Researcher: How does a small protein hold on to a site that combines an exposed strand edge, hydrophobic side chains and acidic residues? The target is a putative restriction endonuclease domain-containing protein from Actinomycetes, and the design is a 92-residue minibinder.

Target sequence: MSVMEWPHDLLSFDDWINLPETPEYQVEVVEGVLHVAPRPMLFHQRVVYRLTSLMDEQLPDDWTALNEVEMVLCEAPLTVRVPDVLVAPDSLVEANPPRLDAGDVRLAVEVLSEGTRRTDQVTKFSEYAEAGIEHYWIVDLDSPVSMITYRLVDGDYENFGEFSGVAELEFAGSPITIDLNALTTRRAQRPE

Starting binder: MSEEEKVKLGLLYFIREAIEGDKVMKFDDSLVKKYKNDKDFWEFIAVIVSGVFGGILPEELADESYDFINKIKNKELKKDLKEYFIKKAEAN

Predicted starting complex, target first:
């Protein structure tokens, strides 16, 4: 018989919180199965930092942007994702929890490294919609840098804009401006 | 097929799945539960992860991963890893 073990072998929430820290790689859990991926390269990390900072400074005070935050999509079977950037109510963050429930997340952003796009984003697409995350953005670092914004409408994501250059958006009733080229600009080439 | 050949074939399937899945590796939950505090287990994962990320040919990485398994001092971990990859080979 070549079928997998019964569900009782799946990782539980208790298993997850007791995993050792893994500085060499990134870990997530999808339907009780551990997913391990390489840590992103430094340009990806720079983009994530810059995007988080730009969002956080422009968001209304009751919202905050963070990176590398665990969000629990489902406890049984366990699914835990770590989006590159998320936005959540600041009041929940002020309680200083170790992670968030995905149902409290307003925006998830995935930043794709150059030269790679994959089916894993398709799975996240359905997972995030099911969790009720209102906004899902995908930033593609292939030159020129681009972004696709999705918004949840009646349980499904709809494309609400594709951008290159300067993206002018609205989030939580406030205007947000993101210069996508500024996310990857070398320090020596920055104006001013 | 010999034990070695079966383990290497299972490793090869595992590595190829990771490459096709954008280098995301899916590890058996029962192995993770049992060995989450074993340094050799996490070092084994690191060997495969760095090999896939570094673009090592799948057959070469399978051979290197098998050699790593044989050097593991924890006999129970070594046995369970070999059994896992044999089952992986048999399922394909």

Modeller: The starting binder pairs strands with it: binder Met25 and Phe27 form backbone hydrogen bonds with target Val36 and Leu34. The binder's second helix meets the acidic region around target Asp9 and Asp15, while its third covers a largely nonpolar surface. All structures and outcomes here are computed predictions, with no binding measured.

Researcher: Is V24M with W42Y likely to harm binding?

Modeller: Yes, the pair is predicted to be harmful. Binder Val24, in a loop, rests against target His35, and binder Trp42, in the third helix, spans target Pro20, Thr22, Tyr25 and Leu34. The candidate has no reliable placement. Tyrosine may cover that patch less well, but either substitution could be responsible. The start remains the incumbent, the best design so far.

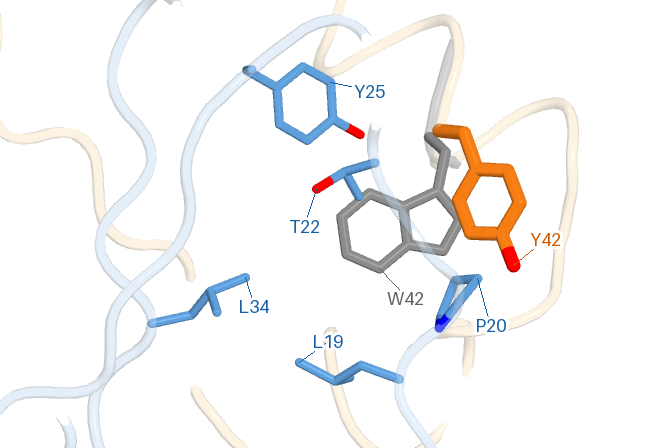
W42Y laid onto the earlier pose near target Pro20, Tyr25 and Leu34, with the old side chain gray, the new one orange and target residues blue. Throughout, dashed lines are the polar contacts of just the one model drawn; the text goes by what most predictions agree on, which may be fewer bonds.

Researcher: Does the design bind better with D22S and V24L?

Modeller: No, predicted binding is worse. The binder's loop residue Asp22 only grazes target Thr116, and binder Val24 lies on target His35. Serine removes a charge, while leucine adds bulk just before the pairing strand. Either might unsettle the loop, but the new complex is too uncertain to tell.

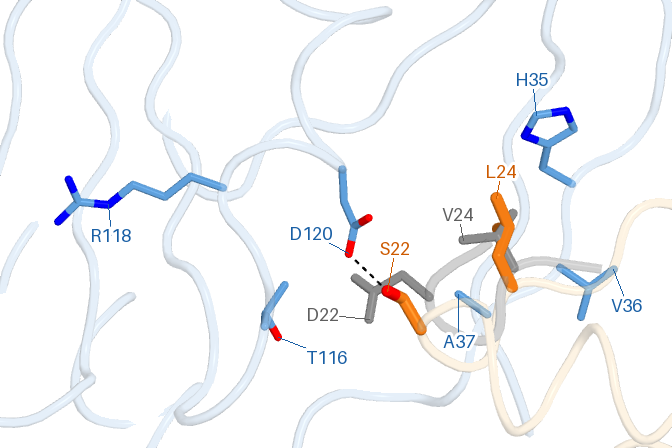
D22S and V24L near target His35, Thr116 and Asp120.

Researcher: Would F27V strengthen the binder's grip?

Modeller: Yes, it strengthens predicted binding, and this candidate becomes the incumbent. On the binder's strand, Phe27 bonds to the backbone of target Leu34 and leans on target Val36. Valine keeps both interactions and also packs against Leu34. Its branched side chain generally suits strands, and it probably fits this pairing more neatly than a large ring.

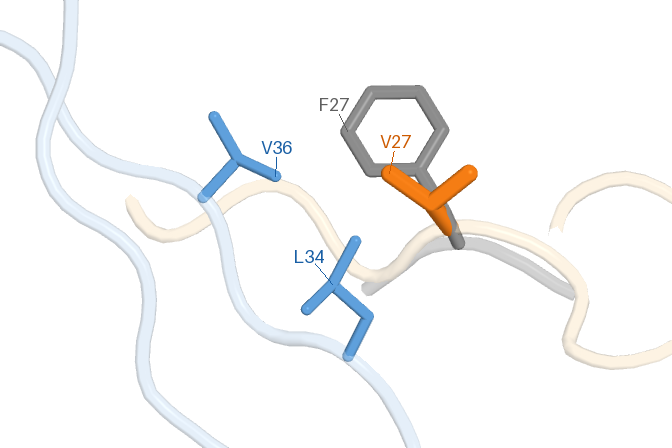
F27V beside target Leu34 and Val36.

Researcher: How do S30R and K33D affect affinity?

Modeller: Predicted affinity decreases sharply. In the binder's second helix, Ser30 hydrogen-bonds to the backbone of target Pro7. Binder Lys33 lies along target Asp9 and Leu11, bonds to the backbone of Leu10 and forms a salt bridge with Asp15. No dependable complex emerges after the change. Aspartate would face acidic neighbours with a like charge, a plausible cause, though the bulky arginine may contribute.

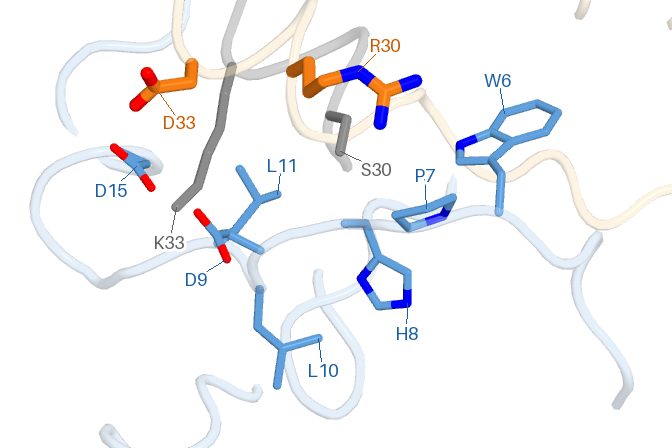
S30R and K33D near target Pro7, Asp9, Leu10 and Asp15.

Researcher: Is binding impaired by V24Y with V49Y?

Modeller: Yes, severely, according to the prediction. Binder Val49, in the third helix, sits against target Val36 and Pro38, while binder Val24 meets target His35. Two large phenol rings could crowd the strand pairing, although the candidate's position is too uncertain to confirm a clash at either site.

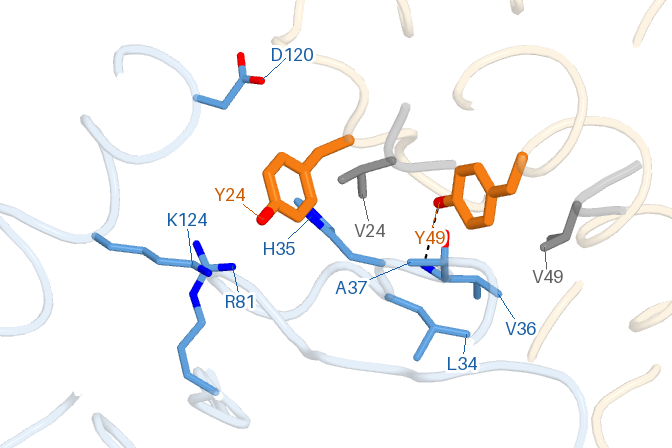
V24Y and V49Y around target His35, Val36 and Ala37.

Researcher: D22Y with A46D would impair recognition of the target. True?

Modeller: True, predicted recognition suffers greatly. In the incumbent, binder Asp22 lies against the similarly charged target Asp120, and binder Ala46, in the third helix, brushes target Tyr25. Removing that repulsion might seem helpful, yet the candidate finds no convincing pose. The new aspartate could be costly to bury near target Glu24 and Tyr25, or the new tyrosine may not fit.

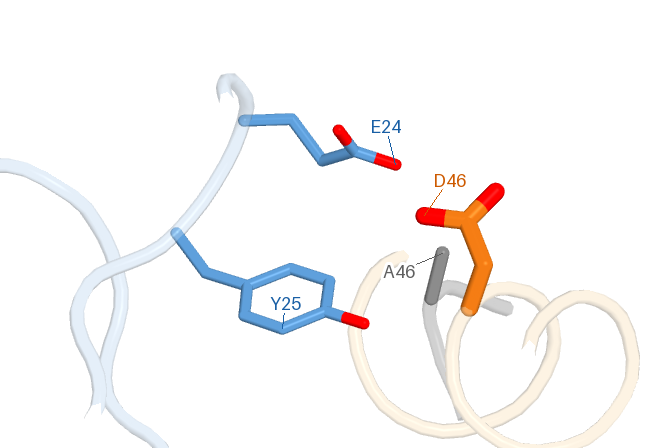
A46D beside target Glu24 and Tyr25.

Researcher: Is D80F likely to be harmful?

Modeller: Yes, it is predicted to be very harmful. Binder Asp80, in the fifth helix, touches target Trp6. Phenylalanine looks like a reasonable partner for tryptophan, but the binder can no longer be placed with confidence. The contacts do not explain this result.

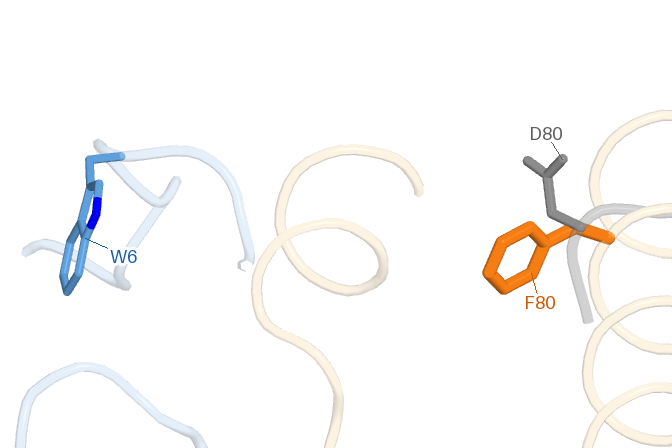
D80F beside target Trp6.

Researcher: Does the binder hold the target better with D28Y?

Modeller: No, modelled binding is far worse. Binder Asp28, in the loop after the strand, hydrogen-bonds to target His8. With tyrosine, no clear bound arrangement appears. A large ring may be hard to accommodate at this turn, and it is unlikely to reproduce that short polar contact.

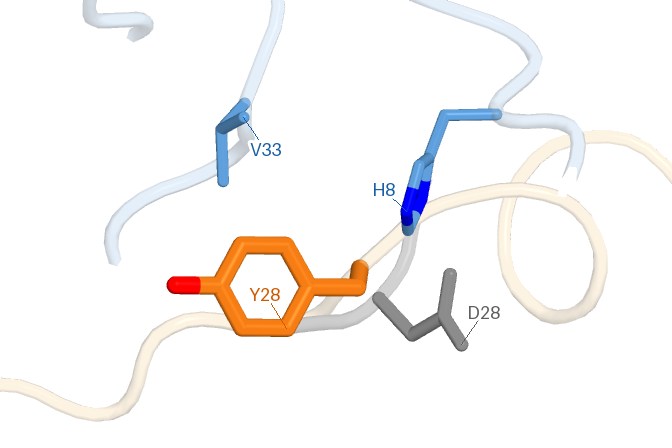
D28Y near target His8 and Val33.

Researcher: Would L31V tighten the grip?

Modeller: No, it greatly weakens the predicted grip. Binder Leu31 reaches from the second helix to target Trp6, and the valine candidate has no trustworthy pose. Valine is shorter and less favourable in helices, so it may cost both reach and local stability.

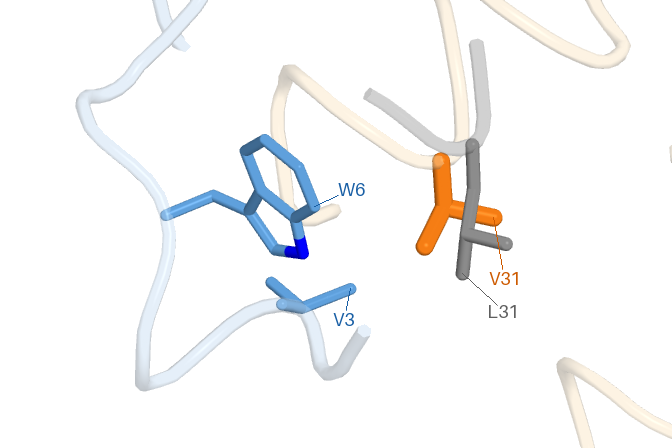
L31V near target Val3 and Trp6.

Researcher: Evaluate the effect of W42L on affinity.

Modeller: Computed affinity falls steeply. The incumbent's Trp42 covers target Pro20, Tyr25 and Leu34, whereas leucine leaves the binding mode unresolved. This single substitution suggests that hydrophobicity is insufficient without the broad indole ring, which also fits the earlier loss involving tyrosine.

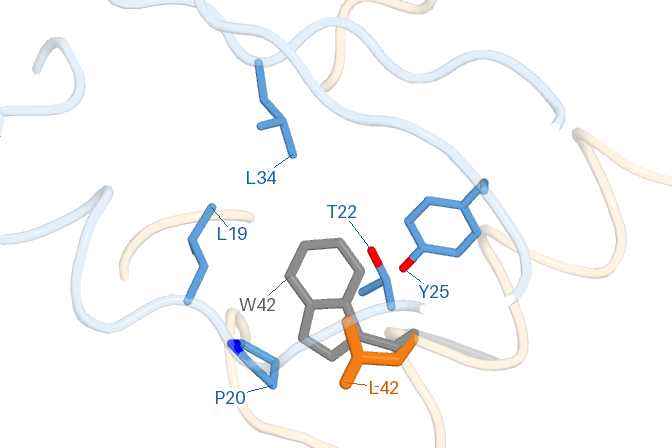
W42L laid onto the earlier pose near target Pro20, Tyr25 and Leu34.

Researcher: Is binding impaired by F53G with K88R?

Modeller: Not at all; predicted binding is greatly enhanced, and both join F27V in the incumbent. Binder Phe53, in the third helix, presses on target Pro38, which glycine scarcely reaches. Binder Lys23 now meets that proline, and binder Val49 gains target Tyr25 and Ala37, although binder Trp42 loses Tyr25. Removing the ring may let the surfaces settle together. Neither lysine nor arginine at binder position 88, in the fifth helix, makes a lasting contact, but the two substitutions' effects cannot be separated.

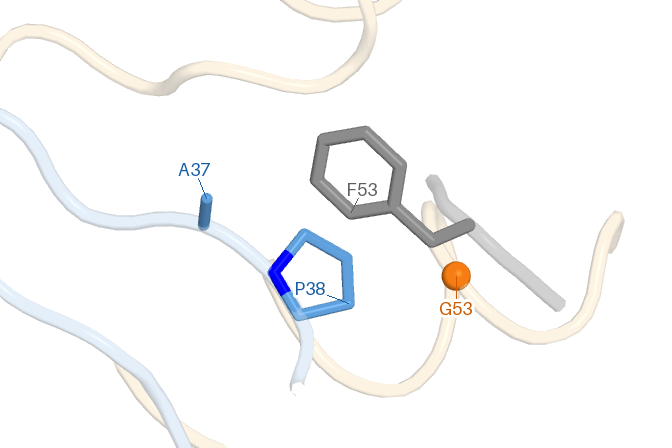
F53G beside target Ala37 and Pro38.

Researcher: K23R with V32M would impair recognition. Is that true?

Modeller: True, the predicted loss is large. Arginine at binder loop position 23 keeps lysine's contact with target Pro38. In the second helix, binder Met32 retains valine's partners, target Leu11 and Leu34, and adds Leu19. However, binder Asp29 and Ser30 lose their hydrogen bonds to the backbone of target Leu10 and Pro7, and binder Lys33 leaves target Leu11. The longer methionine may displace the helix, though arginine could share the blame.

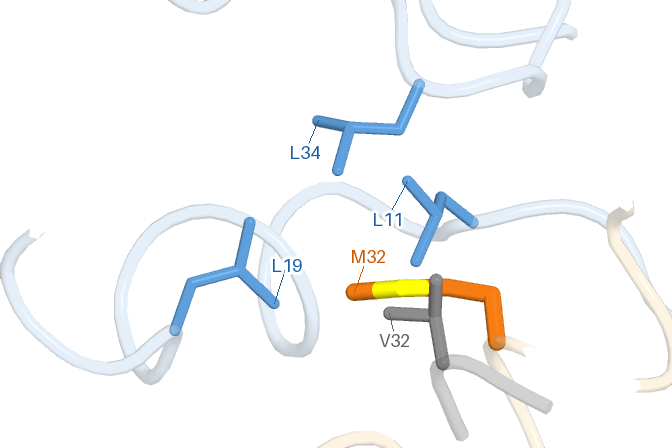
V32M among target Leu11, Leu19 and Leu34.

Researcher: Are D29L and K87L likely to harm binding?

Modeller: Yes, the expected harm is large. Binder Asp29, early in the second helix, hydrogen-bonds to the backbone of target Asp9 and Leu10. Leucine loses those bonds, stays against target Leu10 and Leu11, and extends to Gly32 and Val33. Binder Ser30, Val32 and Lys33 also lose contacts, suggesting a shifted helix. In the fifth helix, replacing binder Lys87 gives up a contact with target Trp6.

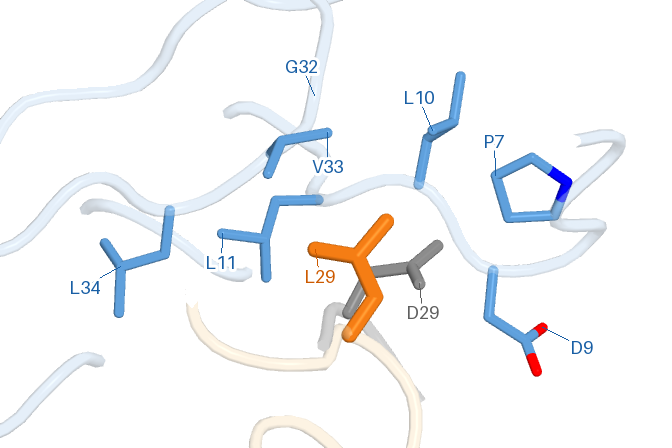
D29L near target Leu10, Leu11, Gly32 and Val33.

Researcher: Does the design bind better with V24W and V32R?

Modeller: No, it is predicted to bind far worse. Where binder Val24 meets only target His35, tryptophan spreads over target Gln26 to Glu28 and His35 to Ala37. Binder Arg32 keeps target Leu11 and Leu34 and bonds to the backbone of Asp9. Meanwhile, binder Asp29 loses its hydrogen bonds to the target backbone. The added bulk, or a charge between leucines, may cost more than the new contacts return.

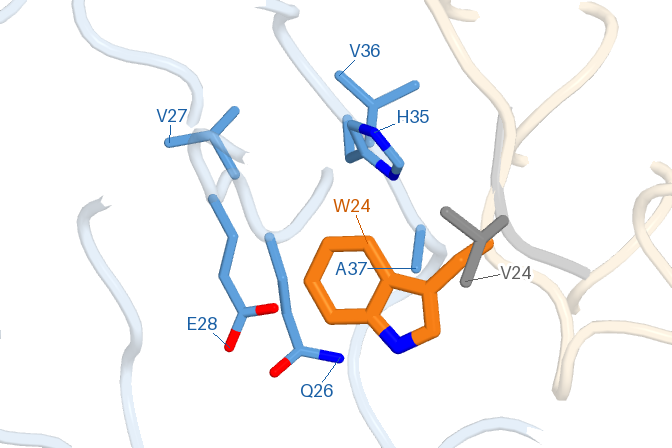
V24W near target Gln26, Glu28 and His35.

Researcher: Would D29P with K87R strengthen the grip?

Modeller: Yes, predicted binding strengthens, and both enter the incumbent. Binder Pro29 gives up aspartate's hydrogen bonds but stays against target Leu10 and Leu11, without leucine's reach toward Gly32 and Val33. Proline often suits the start of a helix, so compactness and rigidity may help. Yet binder Arg87 and Glu83 no longer engage target Trp6, binder Val27 loses target Val36, and binder Ser30 loses its bond to target Pro7. Contacts alone do not explain the gain or assign it to either substitution.

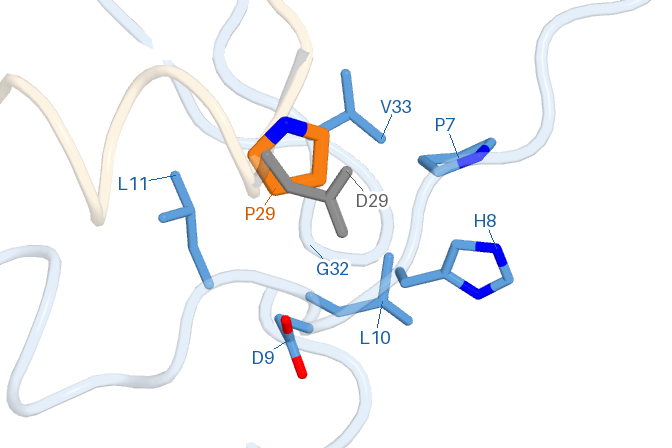
D29P near target Asp9, Leu10 and Leu11.

Researcher: What is the effect of D28S with A46L on affinity?

Modeller: There is no discernible effect on predicted affinity, so the incumbent stays. Binder Asp28 has no persistent target contact in this background, and neither does serine. Binder Leu46 keeps alanine's contact with target Tyr25 and adds Glu24. Both seem tolerated, unless opposing effects cancel.

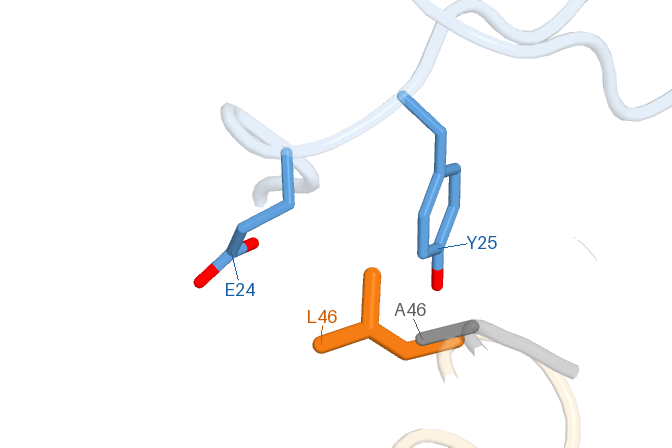
A46L beside target Glu24 and Tyr25.

Researcher: Which design comes out best overall?

Modeller: The one carrying F27V, D29P, F53G, K87R and K88R. Its predicted binding is far better than the start's, and its interface is modelled with confidence.

Final binder: MSEEEKVKLGLLYFIREAIEGDKVMKVDPSLVKKYKNDKDFWEFIAVIVSGVGGGILPEELADESYDFINKIKNKELKKDLKEYFIRRAEAN

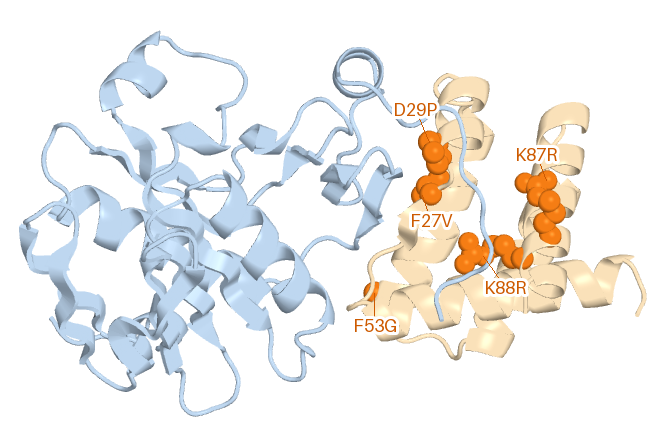
The whole final complex, with the target pale blue, the binder pale orange and side chains that differ from the start as orange spheres.

Researcher: What does this target want from a binder?

Modeller: The predictions favor backbone pairing from binder Met25 and Val27 to target Val36 and Leu34, with valine preferred over phenylalanine at 27. In the binder's second helix, they favor compact Pro29 and Val32 against the target's leucines, leucine at 31, and a positive Lys33 facing target Asp15. In the third, they favor the broad Trp42 over target Pro20 and Leu34, a modest hydrophobic Val49, and glycine at 53. Several of these preferences rest on paired substitutions.

They argue against leucine at binder position 42, valine at 31, tyrosine at 28 and phenylalanine at 80. Less certainly, they discourage extra bulk at 24, 32 and 49, leucine at 29, and negative charge at 33 or 46. Added contacts appear to be a poor trade when they disturb the second helix's hold on the target.